User: My target is a DUF3791 domain-containing protein from Parabacteroides, and my binder is an antibody Fv. Where do they meet?

Target: MSDAEYNNMTPQQMEFAVFCVMCVAEELQKPATEIYDLMMQNRVLQDYIVEFYDVLHTQSREYIVEDIINLMKENQIL

Starting Fv: VH: QVQLVQSGAEVKKPGSSVKVSCKASGGSFLSLIIHWVRQAPGQGLEYLGYIYARPDVTNYNEKFKGRVTITADKSTSTAYMELSSLRSEDTAVYYCARLIGIISRDRGAYWGQGTMVTVSS VL: DVVMTQSPLSLPVTLGQPASISCRSSQSFVDSNGESLLYWFQQRPGQSPRRLIYKVSNRDSGVPDRFSGSGSGTDFTLKISRVEAEDVGVYYCMQMNKNLATFGQGTKLEIK

Model: The target's site is mostly helical, with hydrophobic V44, Y48, F52 and L71, acidic D47, D67 and E74, and a loop bearing R43. All structures and effects here are computed predictions, with no lab measurement behind them. Binder residues are marked heavy or light, and numbering is sequential along each chain.

User: I'm thinking about heavy I102N for the first round. Worth it?

Model: Probably not; binding is predicted to fall. This CDR-H3 isoleucine rests against target F52, while asparagine leaves no reliable pose. A polar amide is presumably a poorer partner for that ring.

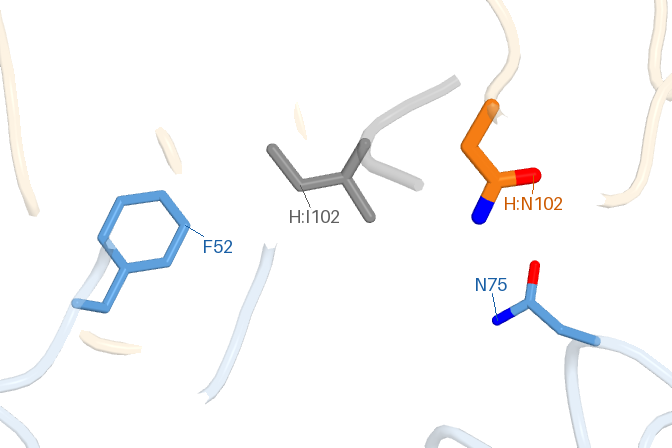
Heavy I102N overlaid on the earlier pose, with the old side chain gray, the new one orange, and target F52 and N75 blue. Throughout, dashed lines are the polar contacts of just the one model drawn; the text follows the consensus of the predictions, so the two can differ.

User: Is the heavy S28F variant a stronger binder?

Model: No, it's predicted to be weaker. The CDR-H1 serine hydrogen-bonds to target E74. Phenylalanine has no hydroxyl to offer, which may be why the binder's placement becomes uncertain.

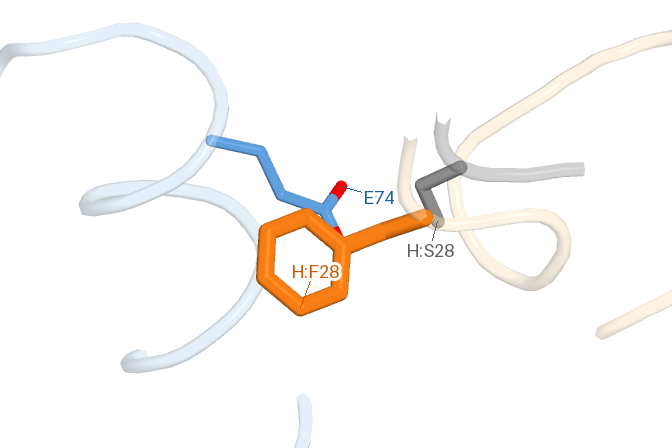
Heavy S28F beside target E74.

User: Is it fair to say heavy R54W outperforms the baseline?

Model: No, it's expected to underperform. In CDR-H2, this arginine lies against target Y48, D67 and L71, hydrogen-bonds to the D67 backbone, and forms salt bridges with D67 and E74. Tryptophan gives no dependable pose, plausibly because its bulk cannot replace those polar links.

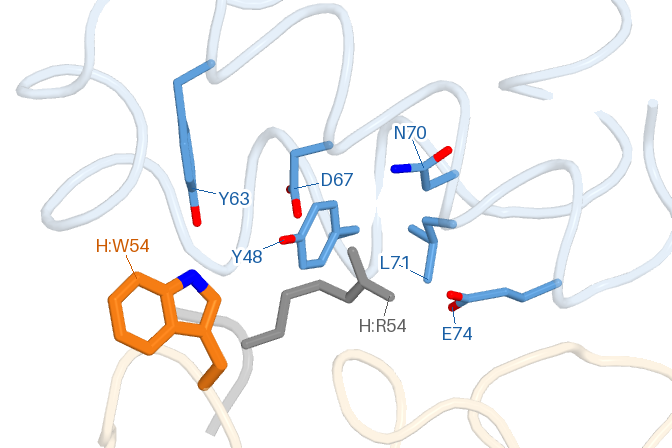
Heavy R54W overlaid on the earlier pose, near target Y48, D67, L71 and E74.

User: Good or bad for binding: heavy I103V?

Model: Good, by prediction, so it joins the baseline. The CDR-H3 isoleucine contacts target V44, D47 and N75; valine keeps V44 and N75 but trades D47 for L71. The smaller side chain may settle better among the hydrophobic residues.

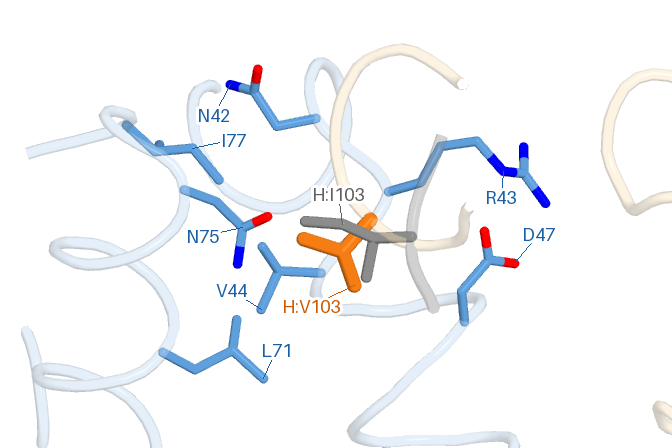
Heavy I103V among target V44, D47, L71 and N75.

User: Would light D31E outcompete that new baseline?

Model: No, it's predicted to lose by a wide margin. The CDR-L1 aspartate sits against target R43, whereas the glutamate variant cannot be placed confidently. Both are acidic, so the extra length is the likely problem.

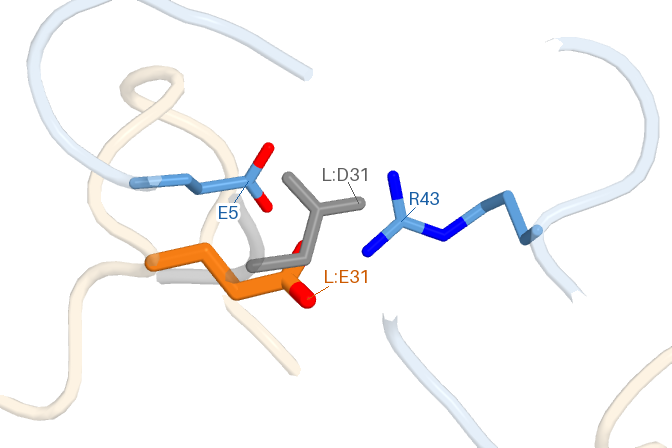
Light D31E with target E5 and R43.

User: Is heavy P55W worth making?

Model: Probably not; a large drop in binding is predicted. In the baseline, this CDR-H2 proline nestles against target Y48 and F52. Tryptophan leaves the pose unresolved, perhaps by crowding those rings or changing the loop's shape.

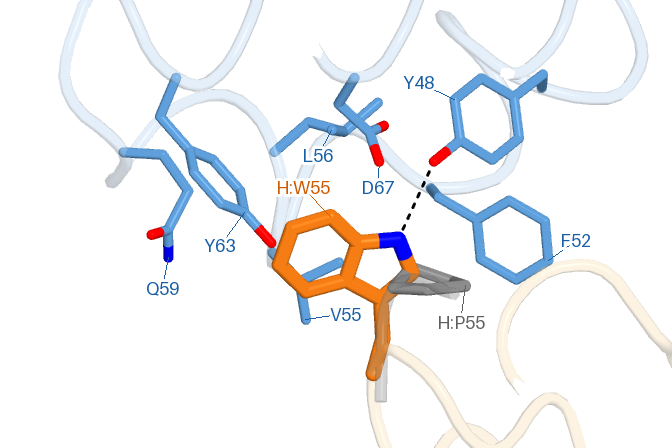
Heavy P55W near target Y48, F52, V55 and L56.

User: Does light K98G bind more strongly?

Model: No, modelled binding is much weaker. The CDR-L3 lysine only grazes target E51, and glycine makes no lasting contact. That hardly explains so large a loss, though charge attraction or loop stiffness could matter.

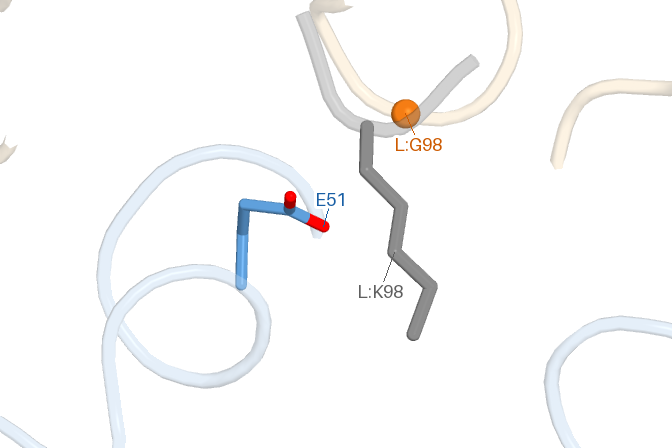
Light K98G beside target E51.

User: Can I say heavy R54Y beats the baseline?

Model: No, it's predicted to fall far short. Arginine's salt bridges to target D67 and E74 are unavailable to tyrosine, and no convincing pose emerges. A hydroxyl seems a poor substitute for the charged group.

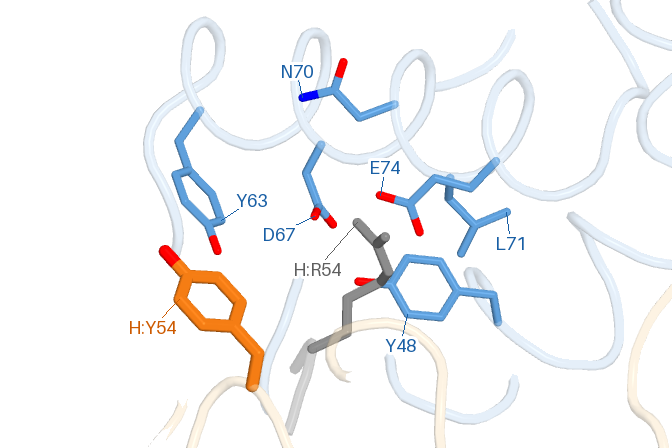
Heavy R54Y laid onto the earlier pose, with target Y48, D67, L71 and E74.

User: Is heavy V57W good or bad for binding?

Model: Very bad, according to the prediction. The CDR-H2 valine fits against target F52 and V55, while tryptophan leaves the docking uncertain. Both are hydrophobic, which suggests that space is the limit.

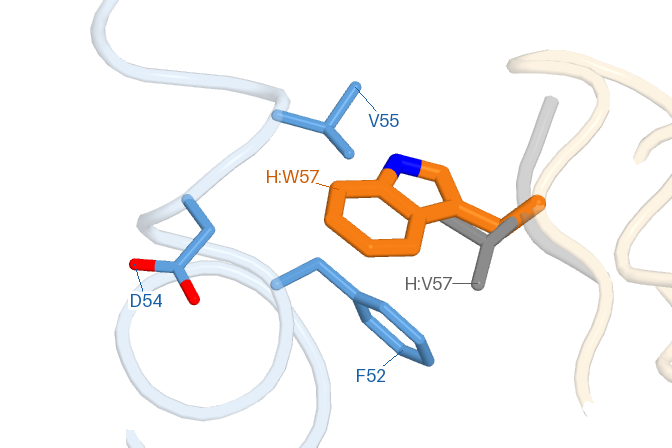
Heavy V57W overlaid on the earlier pose, near target F52, D54 and V55.

User: Would heavy S31N win out over the baseline?

Model: Plausibly, yes; predicted binding improves. The CDR-H1 serine only brushes target E74, whereas asparagine hydrogen-bonds to it, probably thanks to its longer reach. The baseline now carries heavy I103V+S31N.

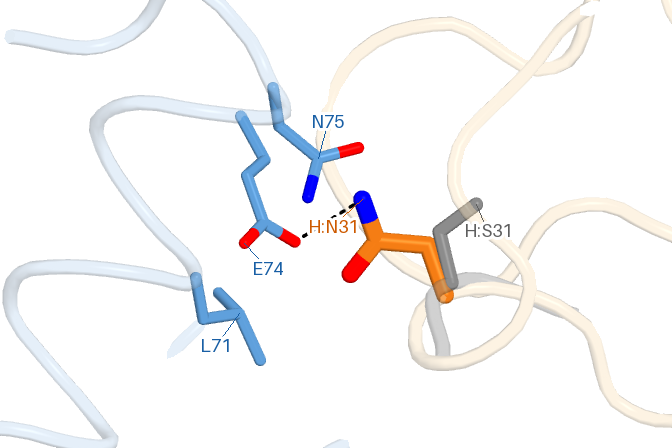
Heavy S31N with target L71, E74 and N75.

User: On this baseline, is heavy R54Y worth another round?

Model: Probably not; binding is again predicted to fall sharply. Arginine still bridges target D67 and E74, and tyrosine still yields no trustworthy pose. The added hydrogen bond from heavy N31 apparently cannot compensate.

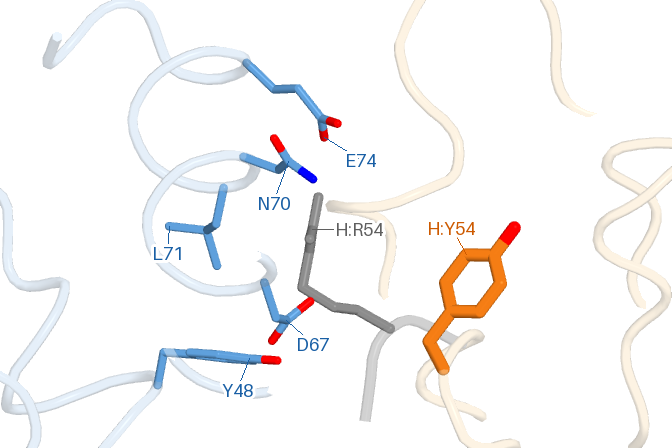
Heavy R54Y superimposed on the earlier pose, near target Y48, D67, N70 and E74.

User: Is heavy I102V a stronger binder?

Model: No, it's computed to be weaker. In this baseline the isoleucine just skims target D47, and valine skims R43 and D47, so the contacts don't explain the loss. Since asparagine also loses, isoleucine's hydrophobic bulk may help support CDR-H3.

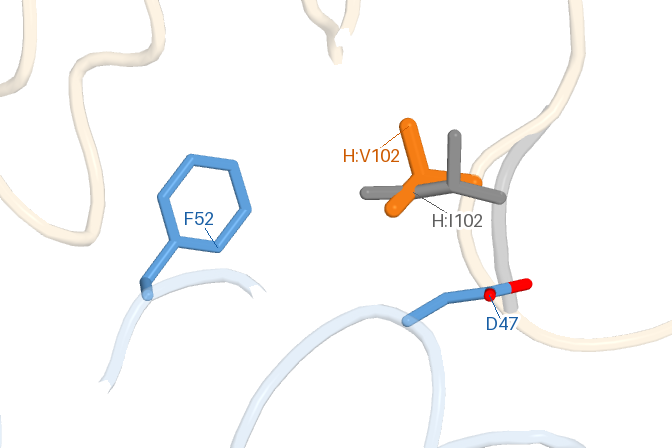
Heavy I102V with target D47 and F52.

User: Is it accurate that heavy R54F outperforms the baseline?

Model: No, it's predicted to underperform badly. Phenylalanine could in principle lean on target Y48 and L71 as arginine does, but it cannot pair with the acids, and no reliable pose appears. Packing alone seems insufficient.

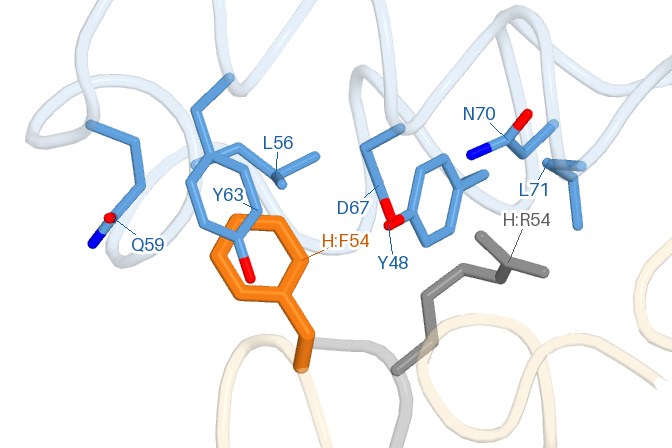
Heavy R54F among target Y48, Y63, D67 and L71.

User: Good or bad for binding: heavy R54K?

Model: Bad, with a large predicted loss. Lysine keeps the positive charge that suits target D67 and E74, yet the pose becomes uncertain. Together with the aromatic substitutions, this suggests the site needs arginine's flat guanidinium group, which donates hydrogen bonds in several directions.

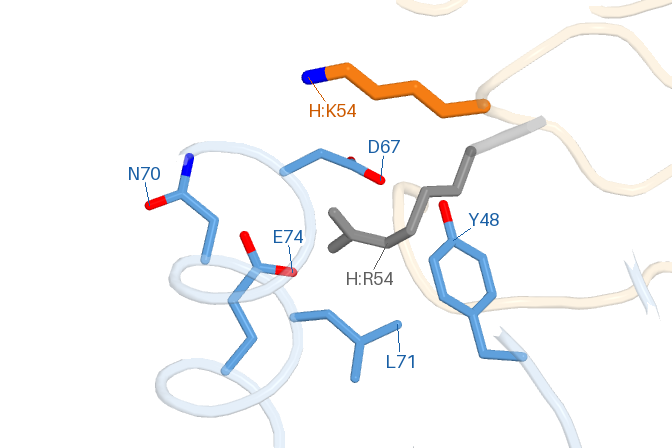
Heavy R54K laid onto the earlier pose, near target Y48, D67, L71 and E74.

User: Would heavy R105L outcompete the baseline?

Model: No, it's expected to lose. This CDR-H3 arginine makes only glancing contact with target Q76, and leucine holds no steady contact. So faint an interaction leaves the cause unclear.

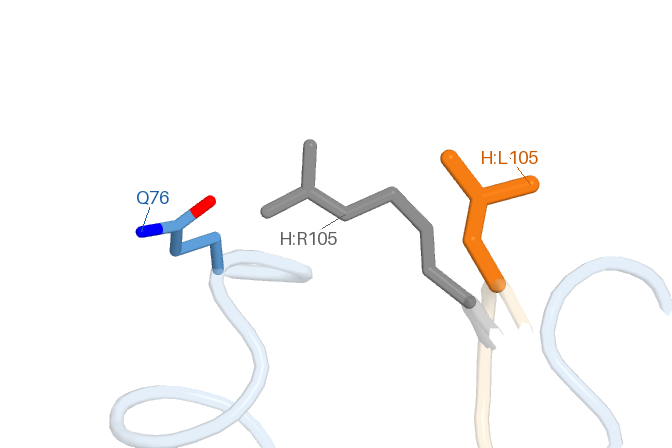
Heavy R105L beside target Q76.

User: I'm considering heavy S104W. Worth it?

Model: Probably not; predicted binding drops steeply. The backbone of this CDR-H3 serine hydrogen-bonds to the backbone of target N42. Tryptophan gives no settled pose, possibly because its bulk keeps the two backbones apart.

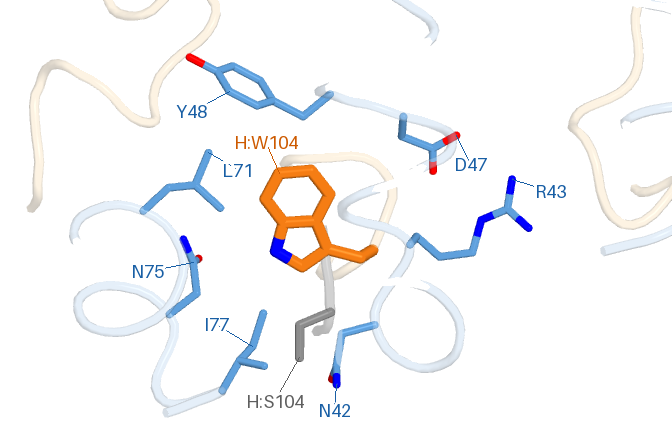
Heavy S104W near target N42, R43, D47 and N75.

User: Does light N33D make a stronger binder?

Model: No, it's predicted to bind about as well, so the mutation isn't kept. The CDR-L1 asparagine scarcely reaches target R43, while aspartate forms a salt bridge with it. The cost of stripping water from the charges may cancel the benefit.

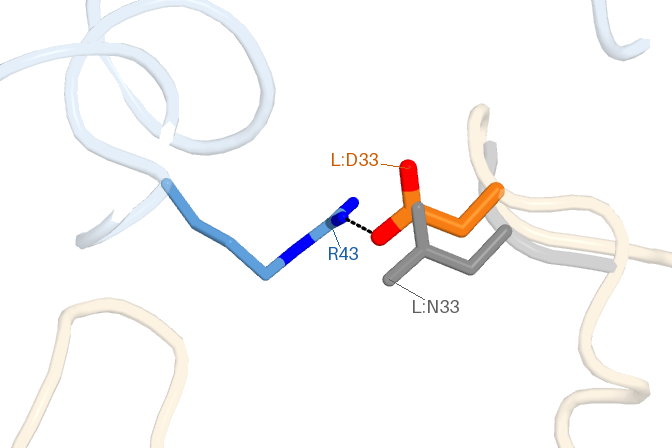
Light N33D beside target R43.

User: Which design is best overall?

Model: Heavy S31N+I103V. It's predicted to bind far better than the starting Fv, with moderate confidence in the modelled interface.

Final Fv: VH: QVQLVQSGAEVKKPGSSVKVSCKASGGSFLNLIIHWVRQAPGQGLEYLGYIYARPDVTNYNEKFKGRVTITADKSTSTAYMELSSLRSEDTAVYYCARLIGIVSRDRGAYWGQGTMVTVSS VL: DVVMTQSPLSLPVTLGQPASISCRSSQSFVDSNGESLLYWFQQRPGQSPRRLIYKVSNRDSGVPDRFSGSGSGTDFTLKISRVEAEDVGVYYCMQMNKNLATFGQGTKLEIK

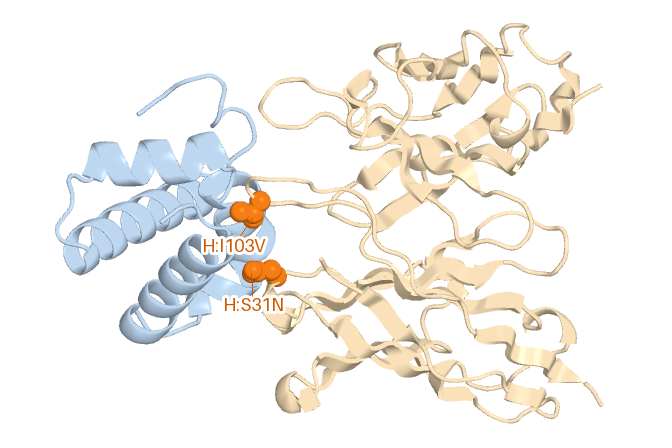
The whole final complex, with the target pale blue, the binder pale orange, and the heavy N31 and V103 side chains as orange spheres.

User: So what does this target want from a binder?

Model: The predictions favor an interface led by the heavy chain. Heavy R54 pairs with target D67 and E74, while the small hydrogen-bond donors heavy S28 and N31 also engage E74. Heavy Y52 and the compact heavy P55 and V57 cover the hydrophobic patch of target Y48, F52 and V55.

In CDR-H3, they favor valine at heavy 103 against target V44 and N75, isoleucine at heavy 102, and a small serine at heavy 104, whose backbone meets target N42. Light S32 hydrogen-bonds to target R43, and aspartate is preferred over glutamate at light 31.

They argue against replacing heavy R54, even with lysine, and against large aromatics at heavy 28, 55, 57 or 104. They also favor keeping the basic light K98 and heavy R105, however faint their contacts look.